# Designing a minibinder for the bacterial ribonuclease P protein component

Target, the protein component of bacterial ribonuclease P: HSRCFVVITRPGTGLIGFGTSKGIGTHVKRNRQRRRAQAALRQCSAPTNIDLIVMVKQNAINADLPTMVKELSFLLR

Starting minibinder: MPRYLELAAQVRSVIDASSASQDVKNRMRFYLWMVELFEELGREAVVEAVEDALSLLDSSSLPEETKSTMSSLLKEIREVIRAAN

Predicted structure:
Amino acid sequence: HSRCFVVITRPGTGLIGFGTSKGIGTHVKRNRQRRRAQAALRQCSAPTNIDLIVMVKQNAINADLPTMVKELSFLLR
Amino acid sequence: MPRYLELAAQVRSVIDASSASQDVKNRMRFYLWMVELFEELGREAVVEAVEDALSLLDSSSLPEETKSTMSSLLKEIREVIRAAN
Repeated sequence: HSRCFVVITRPGTGLIGFGTSKGIGTHVKRNRQRRRAQAALRQCSAPTNIDLIVMVKQNAINADLPTMVKELSFLLR
Repeated sequence: MPRYLELAAQVRSVIDASSASQDVKNRMRFYLWMVELFEELGREAVVEAVEDALSLLDSSSLPEETKSTMSSLLKEIREVIRAAN
């Protein structure tokens, strides 16, 4: 867990799913946060033999991209 | 046992027994894993996962009877999740 994300993993083949938590709001806002999380994840060195679910929390709405990358990198270490 | 878990198990049984490619089976199993995590992920995330599962099914080459069975189960999961509090 972190301020911006919940990350859930299992052994796998590299499948990635994104979700947005209750409270982020409309469909447009949820899609925006999903895209921001995808961009942040592309900058991380994620293991390739896991499946990953990234849940974007409400606190991510006002976080800048470097903060999101830092949090995801920490959760994936 | 919650109804959405019973339904997810039925979808899993159908896909595991099917002629789907390993990629389609793995992707369906992944979406079902998200359904199984409803308490952790919440309504909106799981509804999105079910919609992705329906899209995967629609684009697959599975027999129409299999698609119809799985589609009905997935749509029921979506309705149960939407109604949950």

All structures and binding effects described here are computed, and none has been measured.

## Round 1

The binder's Ala45, in helix 3, touches the target's Met55. What does A45M do?

Predicted affinity rises, and this becomes the best design so far. Methionine keeps Met55 and also reaches the target's strand residues Phe18 and Gly19, probably covering surface that alanine is too short to fill. Elsewhere, the binder's Phe30 loses the target's Leu52, and its Glu48 gives up a salt bridge with the target's Arg30.

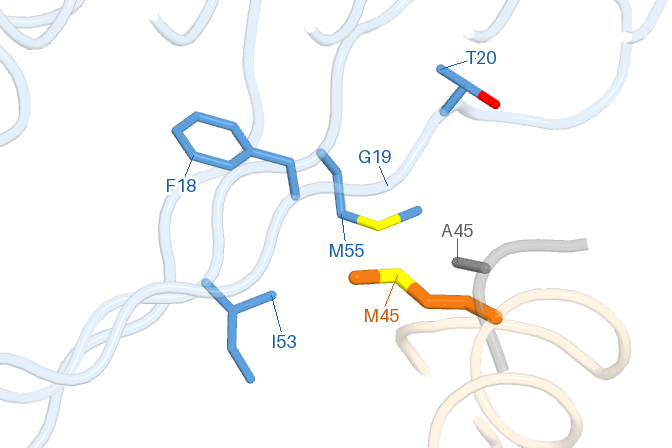
A45M with target Phe18, Gly19, Thr20, Ile53 and Met55, showing the old side chain in gray, the new in orange and the target's residues in blue. Only one of the repeated predictions is pictured each time, with dashes for its possible hydrogen bonds; the text counts only contacts that most of the models share.

## Round 2

The binder's Trp33, in helix 2, lies against the target's Ile8, Thr9, Arg10, Asp51 and Ile53, while its Glu44, in helix 3, forms a salt bridge with the target's Arg30. How do W33V and E44Y fare together?

The pair is strongly disfavored by the calculation and is dropped. No reliable binding arrangement emerges. Valine cannot span neighboring strands as tryptophan does, and tyrosine lacks glutamate's charge, so either loss could contribute.

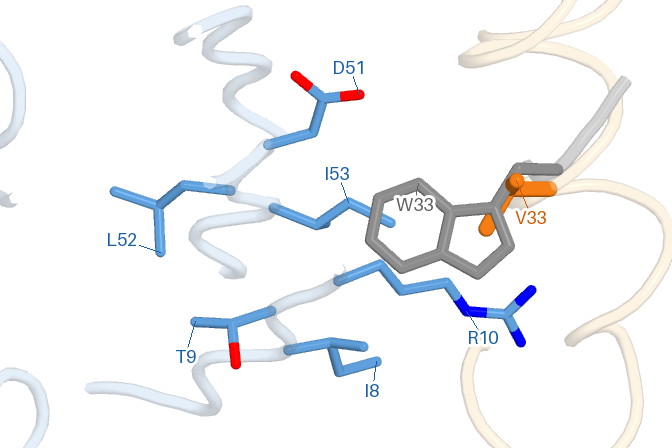
W33V with target Ile8, Thr9, Arg10, Asp51, Leu52 and Ile53.

## Round 3

In helix 2, the binder's Phe30 covers the target's Leu15, Ile16, Gly17, Asp51 and Ile53. What follows from F30A?

The variant is predicted to bind far worse and is set aside. Alanine only grazes Ile16 and Gly17. The binder shifts, bringing its Asn26 and Arg29 against the target's Leu15 and its Trp33 against the target's Leu52. These contacts apparently cannot replace a ring lying over the surface that glycine leaves open.

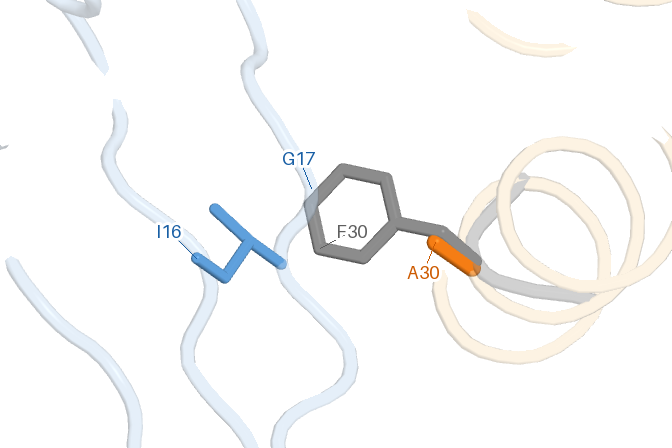
F30A with target Ile16 and Gly17, the old binder laid onto the new pose.

## Round 4

The binder's Trp33 spans the target's Ile8 to Arg10, Asp51 and Ile53. What happens with W33H?

Predicted affinity falls sharply, so tryptophan stays. The binder can no longer be placed with confidence. Histidine is aromatic but smaller and more polar, which suggests that this site needs tryptophan's broad hydrophobic face.

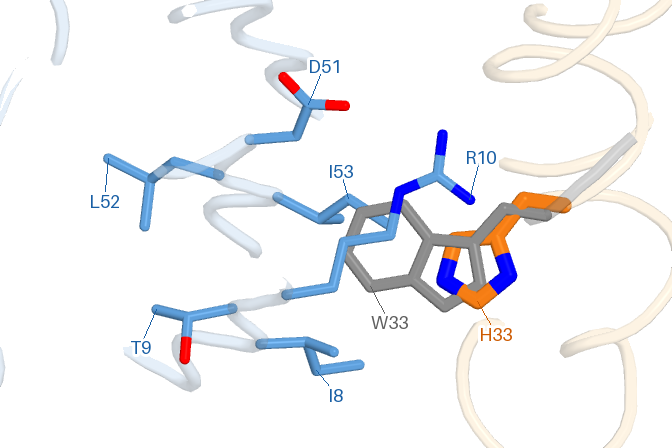
W33H with target Ile8, Thr9, Arg10, Asp51, Leu52 and Ile53.

## Round 5

The binder's Glu64, in helix 4, has no lasting contact with the target. What is the effect of E64P?

Predicted binding is about the same, and the substitution is not kept. Proline makes no steady contact either. It can disrupt helices, but seems tolerated at this spot away from the interface.

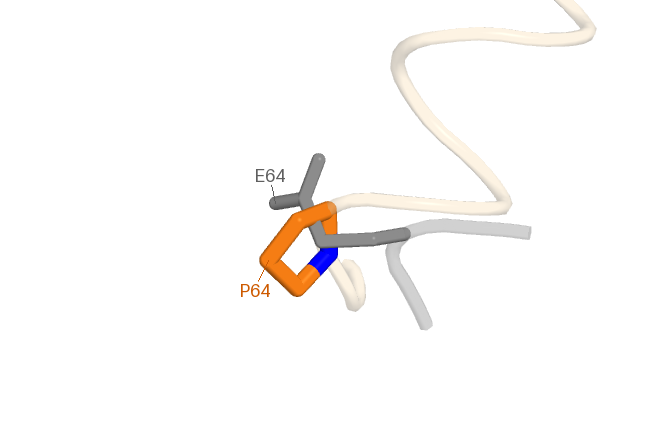
E64P, with no target residue close enough to draw.

## Round 6

The binder's Met34, in helix 2, touches the target's Ile53, and its Glu48, in helix 3, now forms a salt bridge with the target's Arg34. How does M34L with E48D compare with the best design so far?

The calculation finds little difference, and neither is adopted. Leucine still meets Ile53, although the binder's Phe30 loses it. The shorter aspartate makes no lasting contact, hinting that this salt bridge is dispensable, unless leucine offsets its loss.

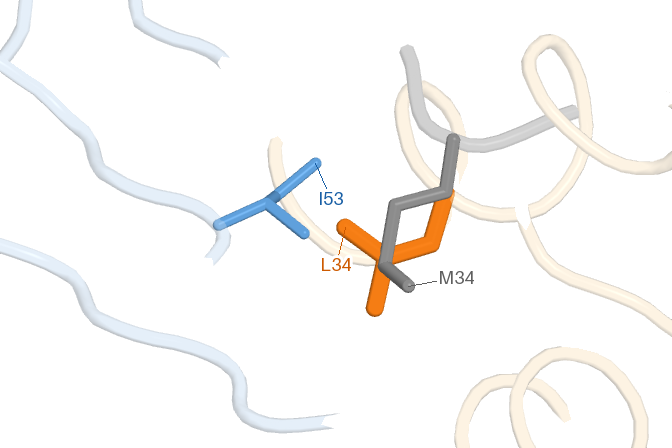
M34L with target Ile53.

## Round 7

The target's Ile8, Thr9, Arg10, Asp51 and Ile53 form the seat for the binder's Trp33. What does W33E do there?

It is computed to be highly unfavorable and is discarded. No dependable complex is modelled. Glutamate could in principle pair with Arg10, but it would sit near the acidic Asp51 and probably cover the isoleucines poorly.

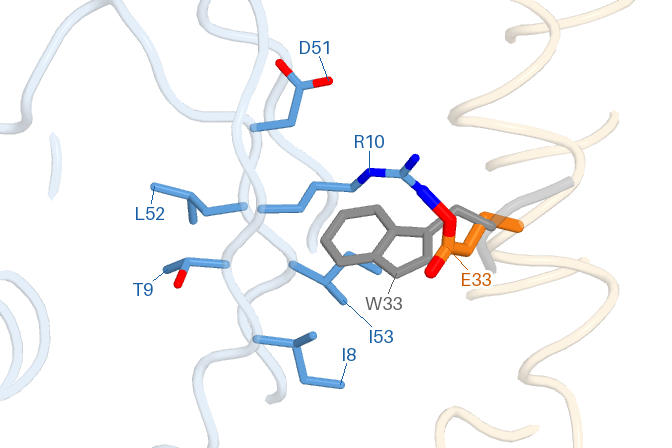
W33E with target Ile8, Thr9, Arg10, Asp51, Leu52 and Ile53.

## Round 8

The binder's Arg29, in helix 2, brushes the target's Arg10, and its Glu48 pairs with the target's Arg34. What comes of R29F and E48Y?

This variant is expected to be a weaker binder and is not carried forward. Phenylalanine only brushes Arg10 too, while tyrosine loses the salt bridge and just reaches the target's His27. Neither ring finds much to cover. Since round 6 loses the same bridge without evident cost, that loss alone may not explain the result.

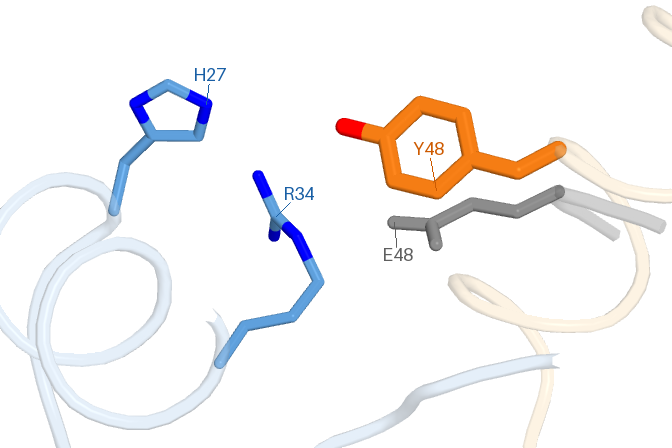
E48Y with target His27 and Arg34.

## Round 9

The binder's Trp33 rests on the target's Ile8 to Arg10, Asp51 and Ile53, whereas its Lys67, in helix 4, makes no steady contact. What if W33E is combined with K67L?

The combination is predicted to bind much worse, and the best design so far stands. Again the binder's placement is uncertain. W33E alone has this effect in round 7, so it is sufficient explanation, and K67L offers no visible rescue.

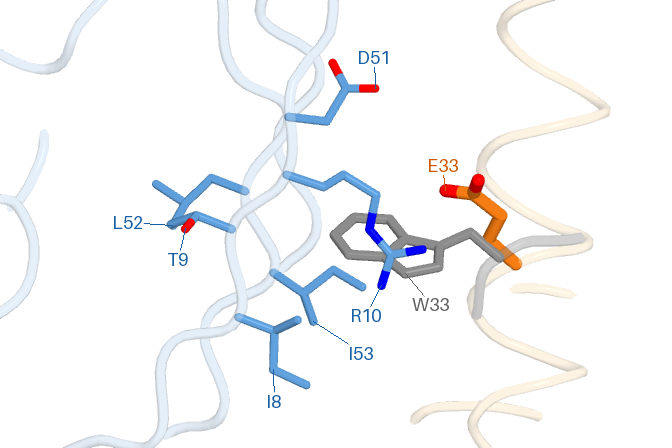
W33E with target Ile8, Thr9, Arg10, Asp51, Leu52 and Ile53.

## Round 10

The binder's Phe30 sits over the target's Leu15 to Gly17, Asp51 and Ile53, and its Glu44 pairs with the target's Arg30. How are F30D and E44L received?

The calculation heavily disfavors them, and both are dropped. It yields no trustworthy arrangement of the complex. Aspartate puts a charge on a largely hydrophobic patch near Asp51, while leucine cannot form a salt bridge. Round 3 makes the missing ring a likely cause, but the effects are not separated.

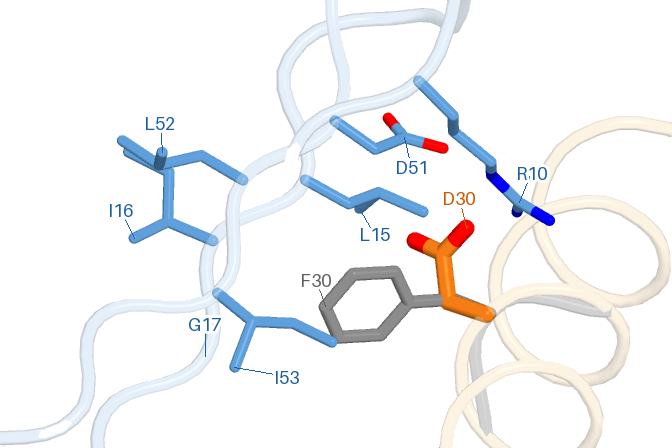
F30D with target Arg10, Leu15, Ile16, Gly17, Asp51, Leu52 and Ile53, the variant laid onto the earlier design's pose.

## Round 11

Leu41, in the binder's helix 2, nestles against the target's Ile53 and Met55. What does L41H bring?

Predicted affinity falls, and leucine is retained. Histidine keeps Met55 but trades Ile53 for the target's Ile8. The binder's Phe30 regains the target's Leu52, and its Glu48 leans against the target's Arg34. Despite those additions, a polar ring probably suits these oily neighbors less well than leucine.

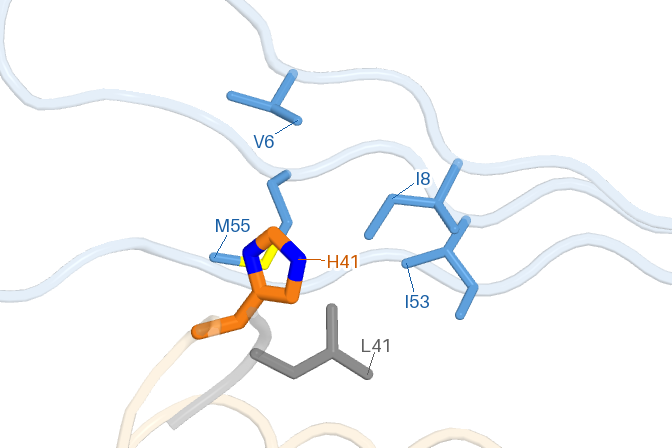
L41H with target Val6, Ile8, Ile53 and Met55.

## Round 12

The binder's Arg27, in helix 2, touches the target's loop residue Leu15, and its Glu44 pairs with the target's Arg30. What do R27Y and E44W do?

Together they are computed to be unfavorable, so neither is kept. Tyrosine still touches Leu15, and tryptophan lies against Arg30 without a salt bridge. Losing the charge pair is a plausible cause, though R27Y may share responsibility.

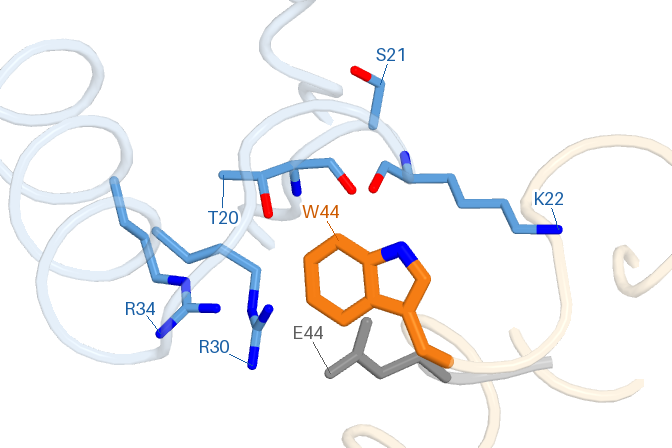
E44W with target Thr20, Ser21, Lys22, Arg30 and Arg34.

## Round 13

The binder's Phe30 reaches from the target's Leu15, Ile16 and Gly17 across to Asp51 and Ile53. How does F30L fare?

It is predicted to bind worse and is rejected, though the drop is milder than with alanine. Leucine holds Leu15 to Gly17 but loses Asp51 and Ile53, while the binder's Glu48 regains its salt bridge with the target's Arg30. Hydrophobicity seems to do part of the job, with phenylalanine's reach supplying the rest.

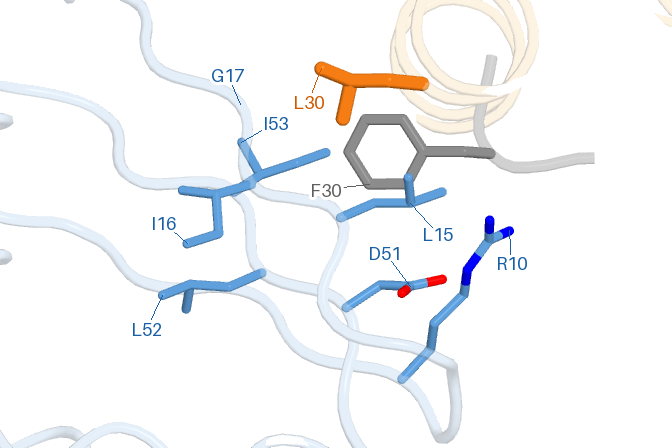
F30L with target Arg10, Leu15, Ile16, Gly17, Asp51, Leu52 and Ile53.

## Round 14

With the binder's Phe30 on the target's Leu15 to Gly17, Asp51 and Ile53, and its Glu48 paired with the target's Arg34, what results from F30L plus E48F?

A far weaker binder is expected, and the pair is discarded. Leucine merely skims the target's Arg10, Ile16, Gly17 and Ile53, and the new phenylalanine skims its His27, Arg30 and Arg34. The binder's Asn26 gains target Leu15 and its Met45 gains target Thr20, but its Leu41 loses target Ile53. Comparison with round 13 suggests that E48F adds harm, perhaps because its ring fits poorly among these polar residues.

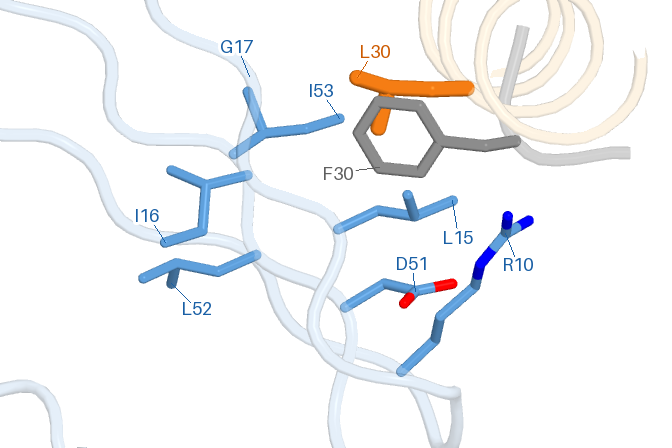
F30L with target Arg10, Leu15, Ile16, Gly17, Asp51, Leu52 and Ile53.

## Round 15

The binder's Phe30 contacts the target's Leu15 to Gly17, Asp51 and Ile53, and its Met45 contacts the target's Phe18, Gly19 and Met55. What is the outcome of F30I with M45K?

The calculation disfavors this pair, leaving the best design so far unchanged. Isoleucine keeps only Leu15 to Gly17, and lysine only Met55. The binder shifts: its Asn26 meets target Leu15, its Trp33 meets target Leu52, and its Leu41 leaves target Ile53. Both substitutions reduce hydrophobic coverage, so both may contribute.

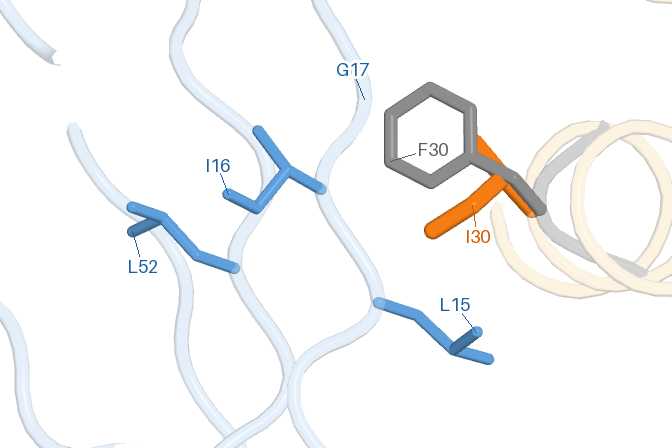
F30I with target Leu15, Ile16, Gly17 and Leu52, the old binder laid onto the new pose.

## Round 16

The binder's Ala9, in helix 1, has no regular target contact, while its Met45 covers the target's Phe18, Gly19 and Met55. What happens with A9E and M45A?

Predicted affinity drops, and neither substitution is kept. Glutamate stays clear of the target, and alanine touches only Met55. Because M45A reverses round 1, losing Phe18 and Gly19 is the likelier explanation.

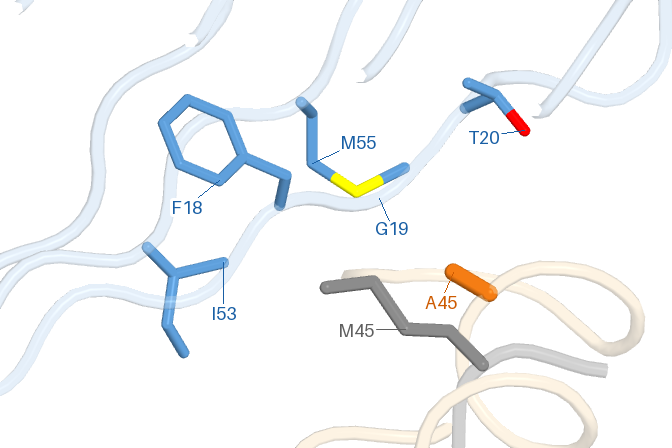
M45A with target Phe18, Gly19, Thr20, Ile53 and Met55.

## Round 17

The binder's Glu48 forms a salt bridge with the target's Arg34, and its Glu79, in helix 4, has no lasting contact. What do E48R and E79R do together?

The variant is predicted to bind better, and both substitutions are carried forward. The binder's Arg48 hydrogen-bonds to the backbone of the target's Phe18 and lies against the target's Arg34 despite their like charges. The binder's Met45 also gains the target's Ile53. These contacts may outweigh the repulsion. The binder's Arg79 makes no steady contact, but neither substitution is tested alone, so the credit cannot be assigned.

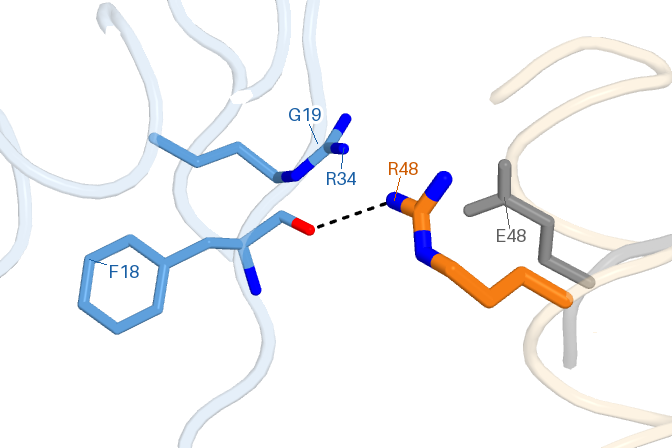
E48R with target Phe18, Gly19 and Arg34.

## What the predictions favor

The best design overall carries A45M, E48R and E79R, and has a confidently modelled interface and higher predicted affinity than the start: MPRYLELAAQVRSVIDASSASQDVKNRMRFYLWMVELFEELGREMVVRAVEDALSLLDSSSLPEETKSTMSSLLKEIRRVIRAAN

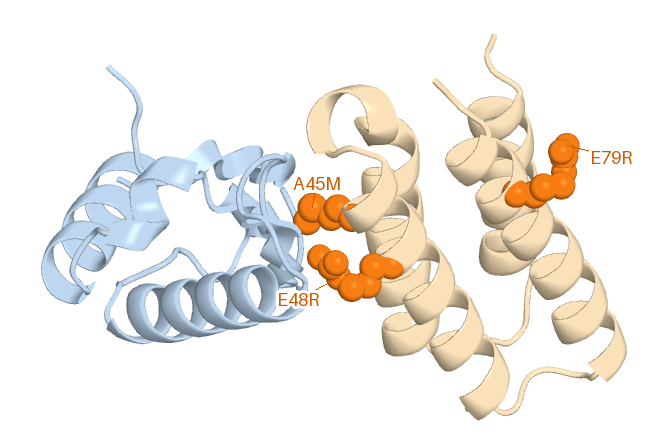
The whole final complex, with the target in pale blue, the binder in pale orange and side chains that differ from the start as orange spheres.

The predictions favor broad hydrophobic coverage of the target's strands. The binder's Trp33 spans target Ile8 to Arg10, Asp51 and Ile53, and its Phe30 covers target Leu15 to Gly17 and reaches the same Asp51 and Ile53. Both positions appear to need large aromatic side chains. Binder position 41 prefers leucine to histidine against target Ile53 and Met55, and position 45 favors a long, nonpolar methionine that reaches target Phe18 and Gly19.

Near the target's helical arginines, the calculations favor long, charged side chains: glutamate at binder position 44 to pair with target Arg30, and arginine at 48 to reach the backbone of target Phe18. Both preferences are tentative, since they come from combined substitutions.

The predictions argue against smaller or charged residues at binder positions 30 and 33, a polar ring at 41, alanine or lysine at 45, and aromatic rings at 44 or 48 in the combinations tried.